# Interface substitutions in an antibody Fv against a cupin type-2 domain-containing protein

## The starting interface

The starting design is an antibody Fv that sits across a largely hydrophobic β-strand surface of its target, a cupin type-2 domain-containing protein. All structures and binding outcomes here are computed, and none has been tested experimentally.

Target: MKTFKMISISLLGLFLALSANVRAQDPITAAPNVYKKVILDNDKVRVMQVEFAPGDVAPWHSHPDHFAYALTDGKLEITDKDKSPVVAEIKAGEALFLNATTHMAKNIGETTLKMIVTELKATKKN

Starting design: VH: EVQLVQSGAEVKKPGASVKVSCKASGYNFTKYIMHWVRQAPGQGLEWIGGIFPAIDIAVYRRKFQGRVTMTADTSTSTVYMELSSLRSEDTAVYYCARLEPLSENAVWGQGTLVTVSS VL: DVQVTQSPSSLSASVGDRVTITCRSSQSFTFSDGDNFFSWYLHKPGKAPQLLIYEASNRASGVPDRFSGSGSGTDFTLTISSLQPEDFATYYCMQQFPFTFTFGQGTKVEIK

A model of the two together, with the target as the first chain:
């Protein structure tokens, strides 16, 4: 029983260390030129206002599971870690649902892309 | 052309539940939030909630939390709104709507009258 | 939830009058360029709501130029410069706060 608990604590400690590293790549600190402000931050979600002027680059940053809700039309070039760039055509009103990732993005369109990005937090149990 | 077609009128007793459907056509159903709005007699428009059909996740106005459930069926391009524990105050016309942010384009269903009476 | 207070609740006016309707929201939601998630709708019985103004000040397609919207932050105004017979209706403001919508209580504009 004690040995099992000690192993669990060690694994939890490693998980927290990895979580701290993910926080160092936080979009607010890594890409403040694009992730303009936090609209809502509670136990369940963090909602951020995102604005890409033409040619803007969001440097490498990480998200947990998240979705992006487009408020305008736009065109992004998105590069996920260890993958080739992909072009995304975005329509106002569309939602894009994404698993946890590390990526960068560039607005390759001619207009400002406005989005709401919502990061999902792990459910808290009492 | 974008169209939203709702199920027909319902008459219910207090304490019952009602489930209203909204079938969408003319666009990519899974990529847009579907909203529900109601209007009680002599009252204004009231937003109830919205659902993201691709992941079957909904956000509700706080006053309806716990009494409303929204679901989507992507195979039929249909959203449903179920309102439980009905009261006479829930008598209203219920609309589904696709609303685009920062845009002049909106599409409304024809409305569904729900009457709650003893 | 965002609260939106609309005034007046009703008014009586004559054709040709200038009409002003105001809304105040409990929270602001704006972009760096000043865009606002605030709209005005016209609603007549038996019809779906009609969008008049989006982004606080932009007229929707086909909306006459006698309709104008103004405001920013939490305070917004719809103005009808010269009321026409077809303008007797109920008017609603609406604020979006990312995924949620809040309507004002409505303003019924009636013929005097």

Binder residues carry H: or L: for the heavy or light chain, and target residues have no prefix. Numbering is sequential along each chain.

H:Lys31 forms a backbone hydrogen bond with Ala95, while H:Ile33, H:Phe52 and H:Ile55 cover Tyr69, Phe67 and Phe97, respectively. CDR-L1 hydrogen-bonds to Gln49 and Glu51 and forms salt bridges with Lys114. CDR-L3 rests on a patch including Ile39, Val47 and Ile116. This design is the first template, meaning the best design so far, from which each mutant is made.

## CDR-L1 and the surrounding loops

The first mutant, H:Ile33 to Tyr with L:Phe31 to Leu, is predicted to diminish binding greatly. In the template, H:Ile33 touches Tyr69, and L:Phe31 lies against Gln49, Glu51, Leu71 and Lys114. The mutant cannot be placed reliably, so crowding by tyrosine and poorer coverage by leucine are only possibilities.

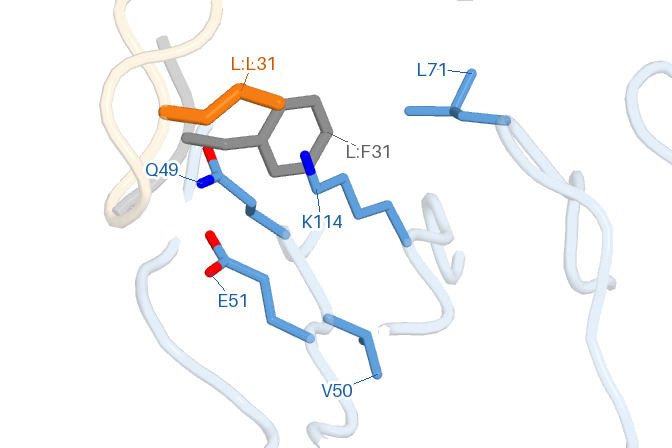
L:Phe31 to Leu is overlaid on the template pose near Gln49, Glu51, Leu71 and Lys114, with the old side chain gray, the new one orange and target residues blue. The close-ups each come from a single predicted structure, whose polar contacts are dashed; the description keeps to bonds found in a majority of the models.

Swapping L:Asn58 to Thr and L:Phe97 to Tyr leaves predicted binding about the same, and the template stays. Neither residue at L:58 engages the target steadily. The tyrosine loses contact with Ile39, perhaps offset as H:Glu100 meets Gly93 and L:Phe29 meets Leu71.

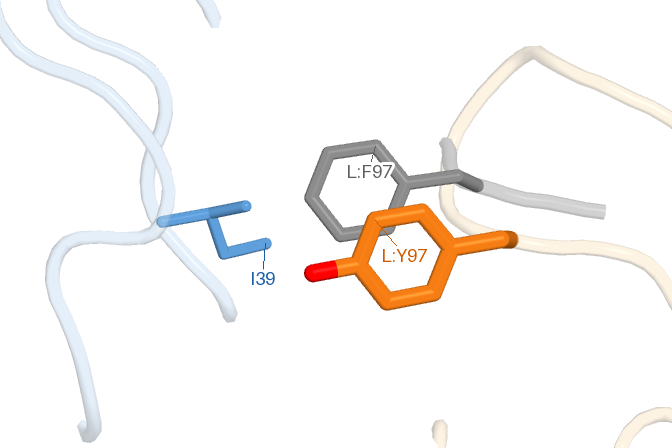
L:Phe97 to Tyr is shown beside Ile39.

H:Pro101 to Phe with L:Thr30 to Leu gives a far poorer predicted binder. The proline has no consistent target contact, and the threonine bonds to Gln49 through its backbone. Altered loop shapes could be responsible, but the mutant has no dependable pose to confirm this.

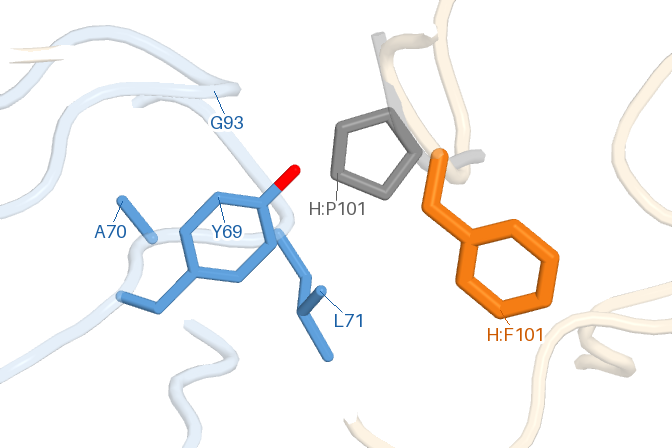
H:Pro101 to Phe is shown with Tyr69, Ala70, Leu71 and Gly93.

## CDR-H3 and CDR-L3 around Tyr69

Combining H:Leu102 to Phe with L:Phe99 to Leu is predicted to boost binding, and this mutant becomes the template. H:Leu102 only grazes Leu71 and Thr72, whereas the new ring lies against Tyr69, Leu71, Ala92 and Gly93. L:Leu99 keeps Ile116 but gives up Val47, Phe67 and Tyr69, and L:Phe29 gains Leu71. Fuller burial at H:102 plausibly drives the gain, although neither swap is tested alone.

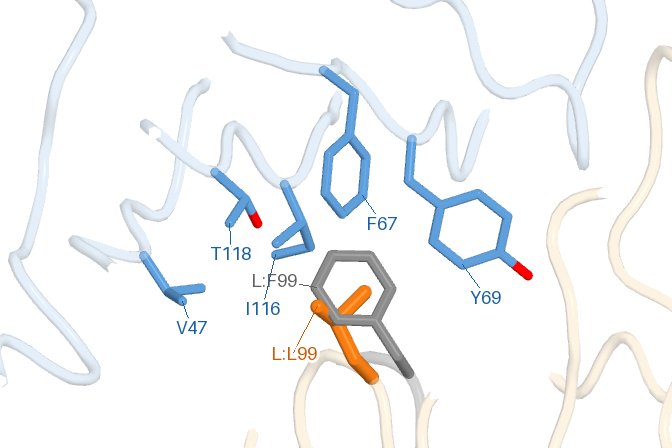
L:Phe99 to Leu is shown among Val47, Phe67, Tyr69 and Ile116.

## CDR-H1 along Gly93 to Ala95

The pair H:Lys31 to Asn and H:Tyr32 to His is expected to reduce affinity. Asparagine keeps the backbone bond to Ala95 and touches Leu96, but loses the packing and salt bridge that lysine makes with Glu94 in this template. Histidine retains contact with Gly93 and Glu94 and adds a hydrogen bond to the Gly93 backbone. Either the lost charge or the smaller, more polar ring could outweigh that bond.

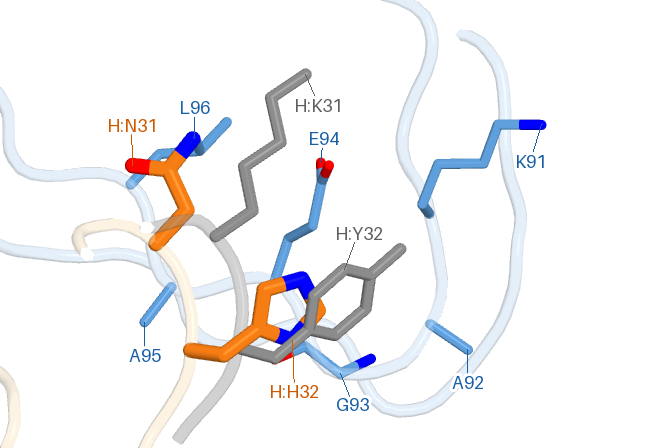
H:Lys31 to Asn and H:Tyr32 to His are shown along Gly93, Glu94, Ala95 and Leu96.

H:Tyr32 to His with L:Ser32 to Arg is predicted to destabilize the complex severely. Histidine behaves as before. Arginine preserves the backbone bond to Glu51 but loses serine's side-chain bond and brings positive charge close to Lys36, while L:Pro98 loses Ile116. Repulsion and the missing hydroxyl probably add to any cost of histidine.

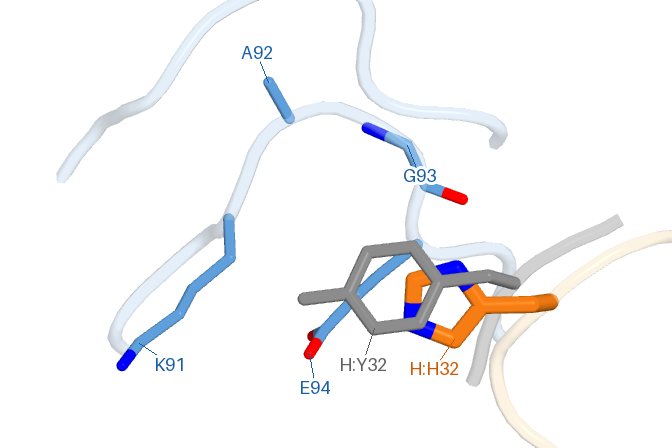
H:Tyr32 to His is shown near Lys91, Ala92, Gly93 and Glu94.

## CDR-H2 around Phe67

With H:Ile55 to Met and L:Pro98 to Met, expected affinity is essentially unchanged, and neither swap is kept. H:Met55 adds Ala95 and Leu96 to its contacts with Phe67 and Phe97. L:Met98 stays on Ile39 and trades Ile116 for Leu40. Touching more residues brings no evident net benefit here.

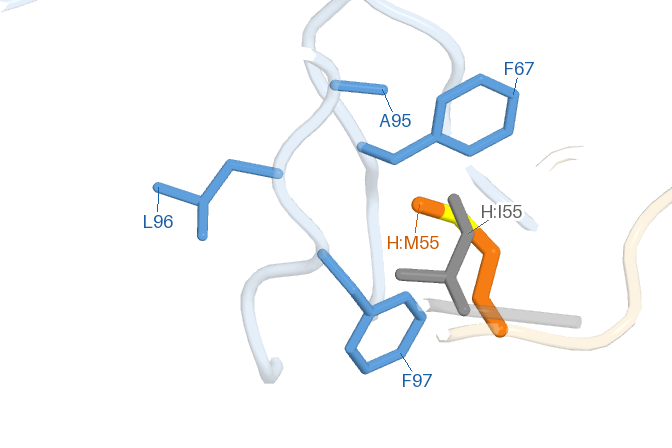
H:Ile55 to Met is shown with Phe67, Ala95, Leu96 and Phe97.

The mutant carrying H:Phe52 to Leu and L:Asp35 to Ala is a better predicted binder and replaces the template. Leucine still covers Phe67 and Ala95. Alanine forfeits a salt bridge and merely brushes Lys114, and H:Ile55 loses Phe67. These contacts do not explain the gain, though leucine may fit more easily than a rigid ring.

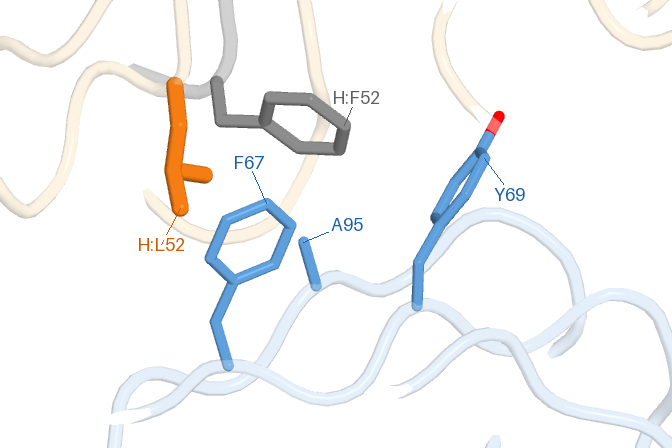
H:Phe52 to Leu is shown beside Phe67, Tyr69 and Ala95.

Changing H:Leu52 to Tyr and L:Phe29 to Tyr is expected to reduce affinity sharply. Both template residues face nonpolar partners: Phe67 and Ala95 for H:Leu52, and Leu71 and Ile116 for L:Phe29. Burying unpaired hydroxyls there could be costly, but the mutant's placement is too uncertain to tell.

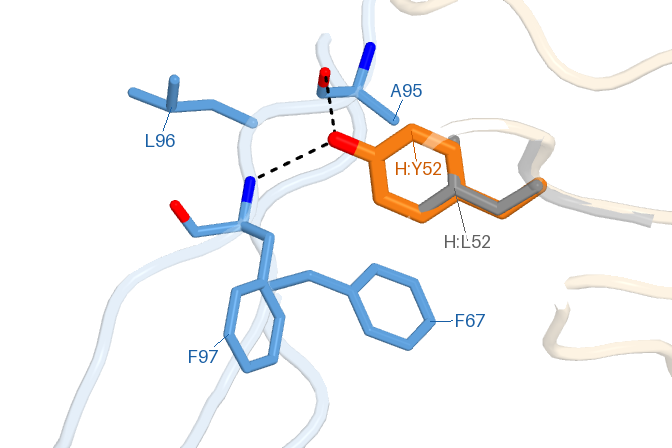
H:Leu52 to Tyr is shown with Phe67, Ala95, Leu96 and Phe97.

H:Lys31 to Arg with H:Leu52 to Val has little effect on predicted binding, so the template stands. Arginine keeps the Ala95 backbone bond, forms a salt bridge with Glu94 and reaches Leu96. The shorter valine holds Phe67 but loses Ala95. The swaps may offset each other, or both may simply be tolerated.

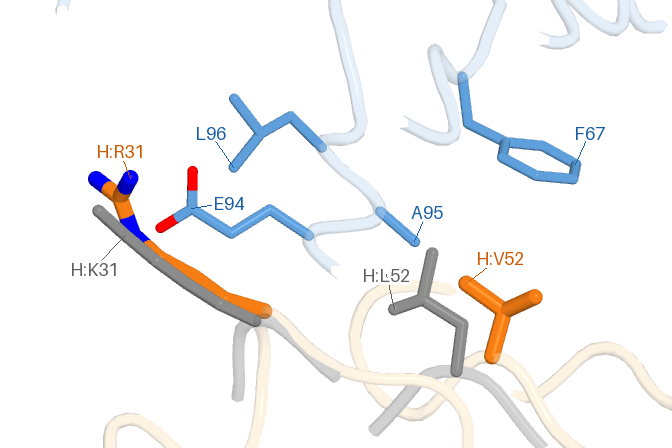
H:Lys31 to Arg and H:Leu52 to Val are shown near Phe67, Glu94, Ala95 and Leu96.

## The light-chain loops and CDR-H2

Together, L:Phe97 to Tyr and L:Pro98 to Ile give a comparable predicted binder, which is not carried forward. Tyrosine again loses Ile39. Isoleucine touches Ile39 but not Ile116, while L:Leu99 picks up Tyr69. This part of CDR-L3 appears to accept some redistribution of its packing.

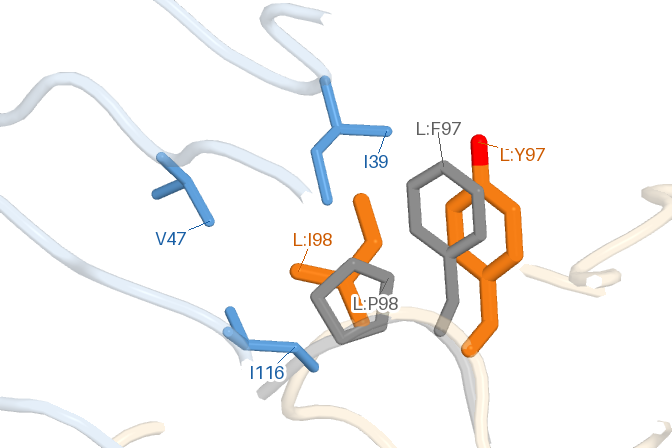
L:Phe97 to Tyr and L:Pro98 to Ile are shown with Ile39, Val47 and Ile116.

H:Val59 to Arg plus L:Phe31 to Lys is predicted to diminish binding greatly. The Fv adopts a different pose, in which arginine meets Tyr69, whereas valine had no regular partner. L:Lys31 leaves the phenylalanine's site, lying against Leu120 and hydrogen-bonding to Thr123 and the Lys121 backbone. Taken with the first mutant, this suggests that L:Phe31 helps anchor the original pose.

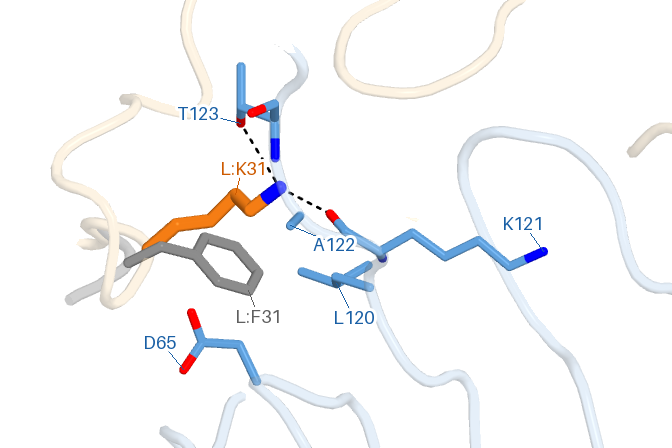
L:Phe31 to Lys is shown near Leu120, Lys121 and Thr123, with the template overlaid on the mutant's pose.

Reverting H:Leu52 to Phe and L:Leu99 to Phe is predicted to destabilize the complex. H:52 keeps the same partners, and H:Ile55 regains Phe67. L:Leu99 touches Val47, Phe67 and Ile116 in this template, and the ring exchanges Phe67 for Tyr69. The contacts offer no clear cause, but at least one site seems to prefer leucine.

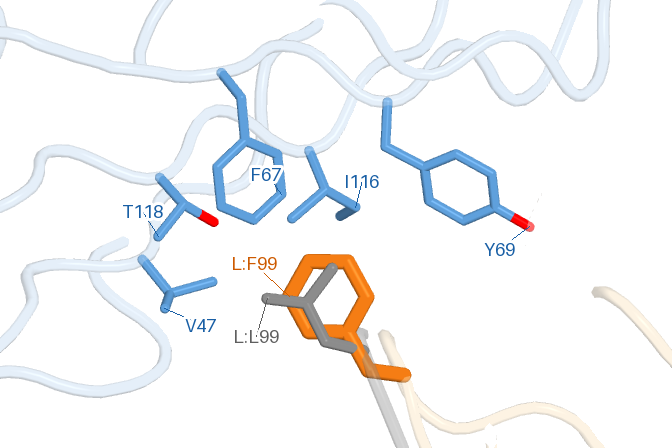
L:Leu99 to Phe is shown among Val47, Phe67, Tyr69 and Ile116.

Swapping H:Ile57 to Leu and L:Gln96 to Met is expected to enhance affinity, and both swaps enter the template. H:57 shifts from Leu120 to Phe67. Methionine settles against Tyr69 and Leu71, which glutamine only skims. Either swap may help, since both put nonpolar side chains on the hydrophobic center of the site.

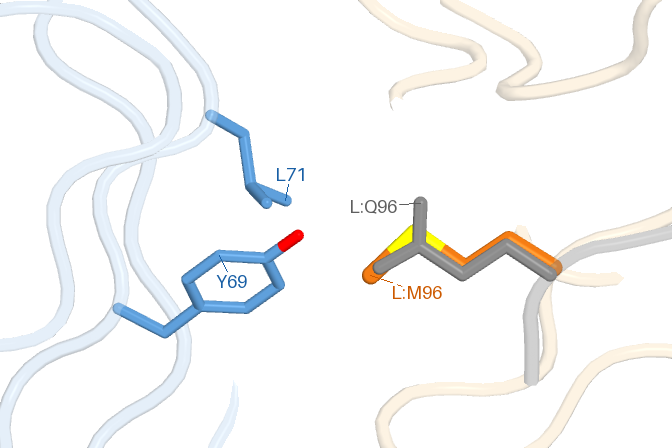
L:Gln96 to Met is shown beside Tyr69 and Leu71.

H:Lys31 to Ser with L:Leu99 to Phe leaves the predicted stability of the complex about level, and the template is retained. Serine keeps the Ala95 backbone bond but loses Glu94. L:Phe99 adds Tyr69 and Ile116 to Phe67, while H:Ile33 loses Ala95, L:Phe97 loses Ile39 and L:Pro98 loses Ile116. Unless the swaps compensate for each other, neither the Glu94 salt bridge nor L:Leu99 is essential. That would point to H:His32 and H:Phe52 as the liabilities in the earlier pairs.

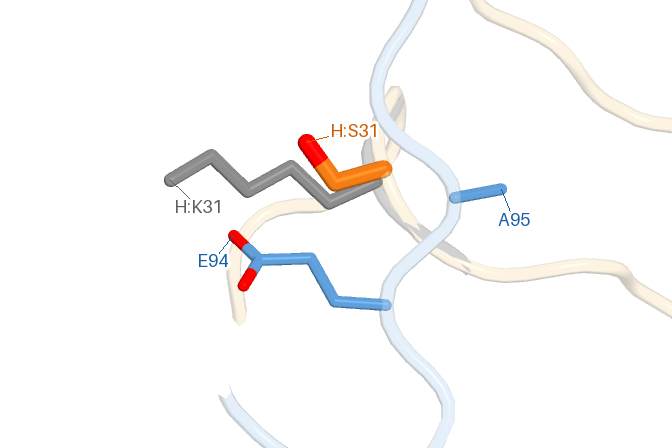
H:Lys31 to Ser is shown with Glu94 and Ala95.

## The whole interface

The best design carries H:Phe52 to Leu, H:Ile57 to Leu, H:Leu102 to Phe, L:Asp35 to Ala, L:Gln96 to Met and L:Phe99 to Leu. It is a far better predicted binder than the start.

Final design: VH: EVQLVQSGAEVKKPGASVKVSCKASGYNFTKYIMHWVRQAPGQGLEWIGGILPAIDLAVYRRKFQGRVTMTADTSTSTVYMELSSLRSEDTAVYYCARLEPFSENAVWGQGTLVTVSS VL: DVQVTQSPSSLSASVGDRVTITCRSSQSFTFSDGANFFSWYLHKPGKAPQLLIYEASNRASGVPDRFSGSGSGTDFTLTISSLQPEDFATYYCMQMFPLTFTFGQGTKVEIK

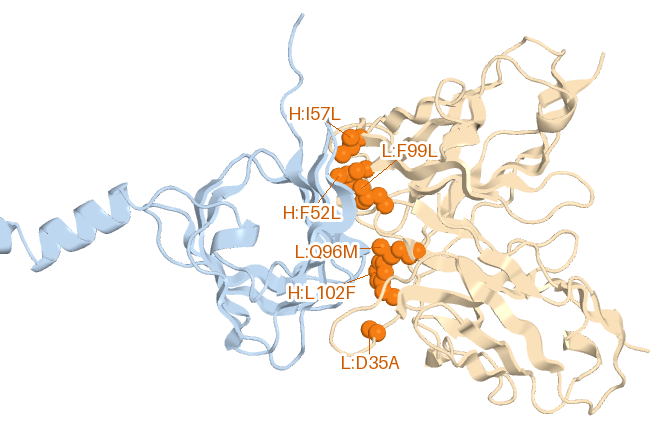
The final complex is shown with the target pale blue, the binder pale orange and side chains that differ from the start as orange spheres.

The predictions favor nonpolar coverage of Phe67, Tyr69 and Leu71, with an aromatic ring at H:102, methionine at L:96 and aliphatic side chains at H:52 and H:57. Because the swaps come in pairs, these individual preferences remain inferences. Around this center, the favored designs keep L:Phe31, H:Tyr32, the L:Ser32 hydroxyl on Glu51, the L:Asp33 salt bridge to Lys114, and backbone bonds from H:31 to Ala95 and L:30 to Gln49. Side chains at H:31, H:55 and L:97 to L:99 appear more adaptable, and L:35 need not be acidic.

The predictions argue against losing the ring at L:31, placing histidine at H:32 or bringing positive charge near Lys36. Tyrosine at H:33, H:52 or L:29, phenylalanine at H:101 and leucine at L:30 also warrant caution, as each appears only in a mutant without a reliable pose.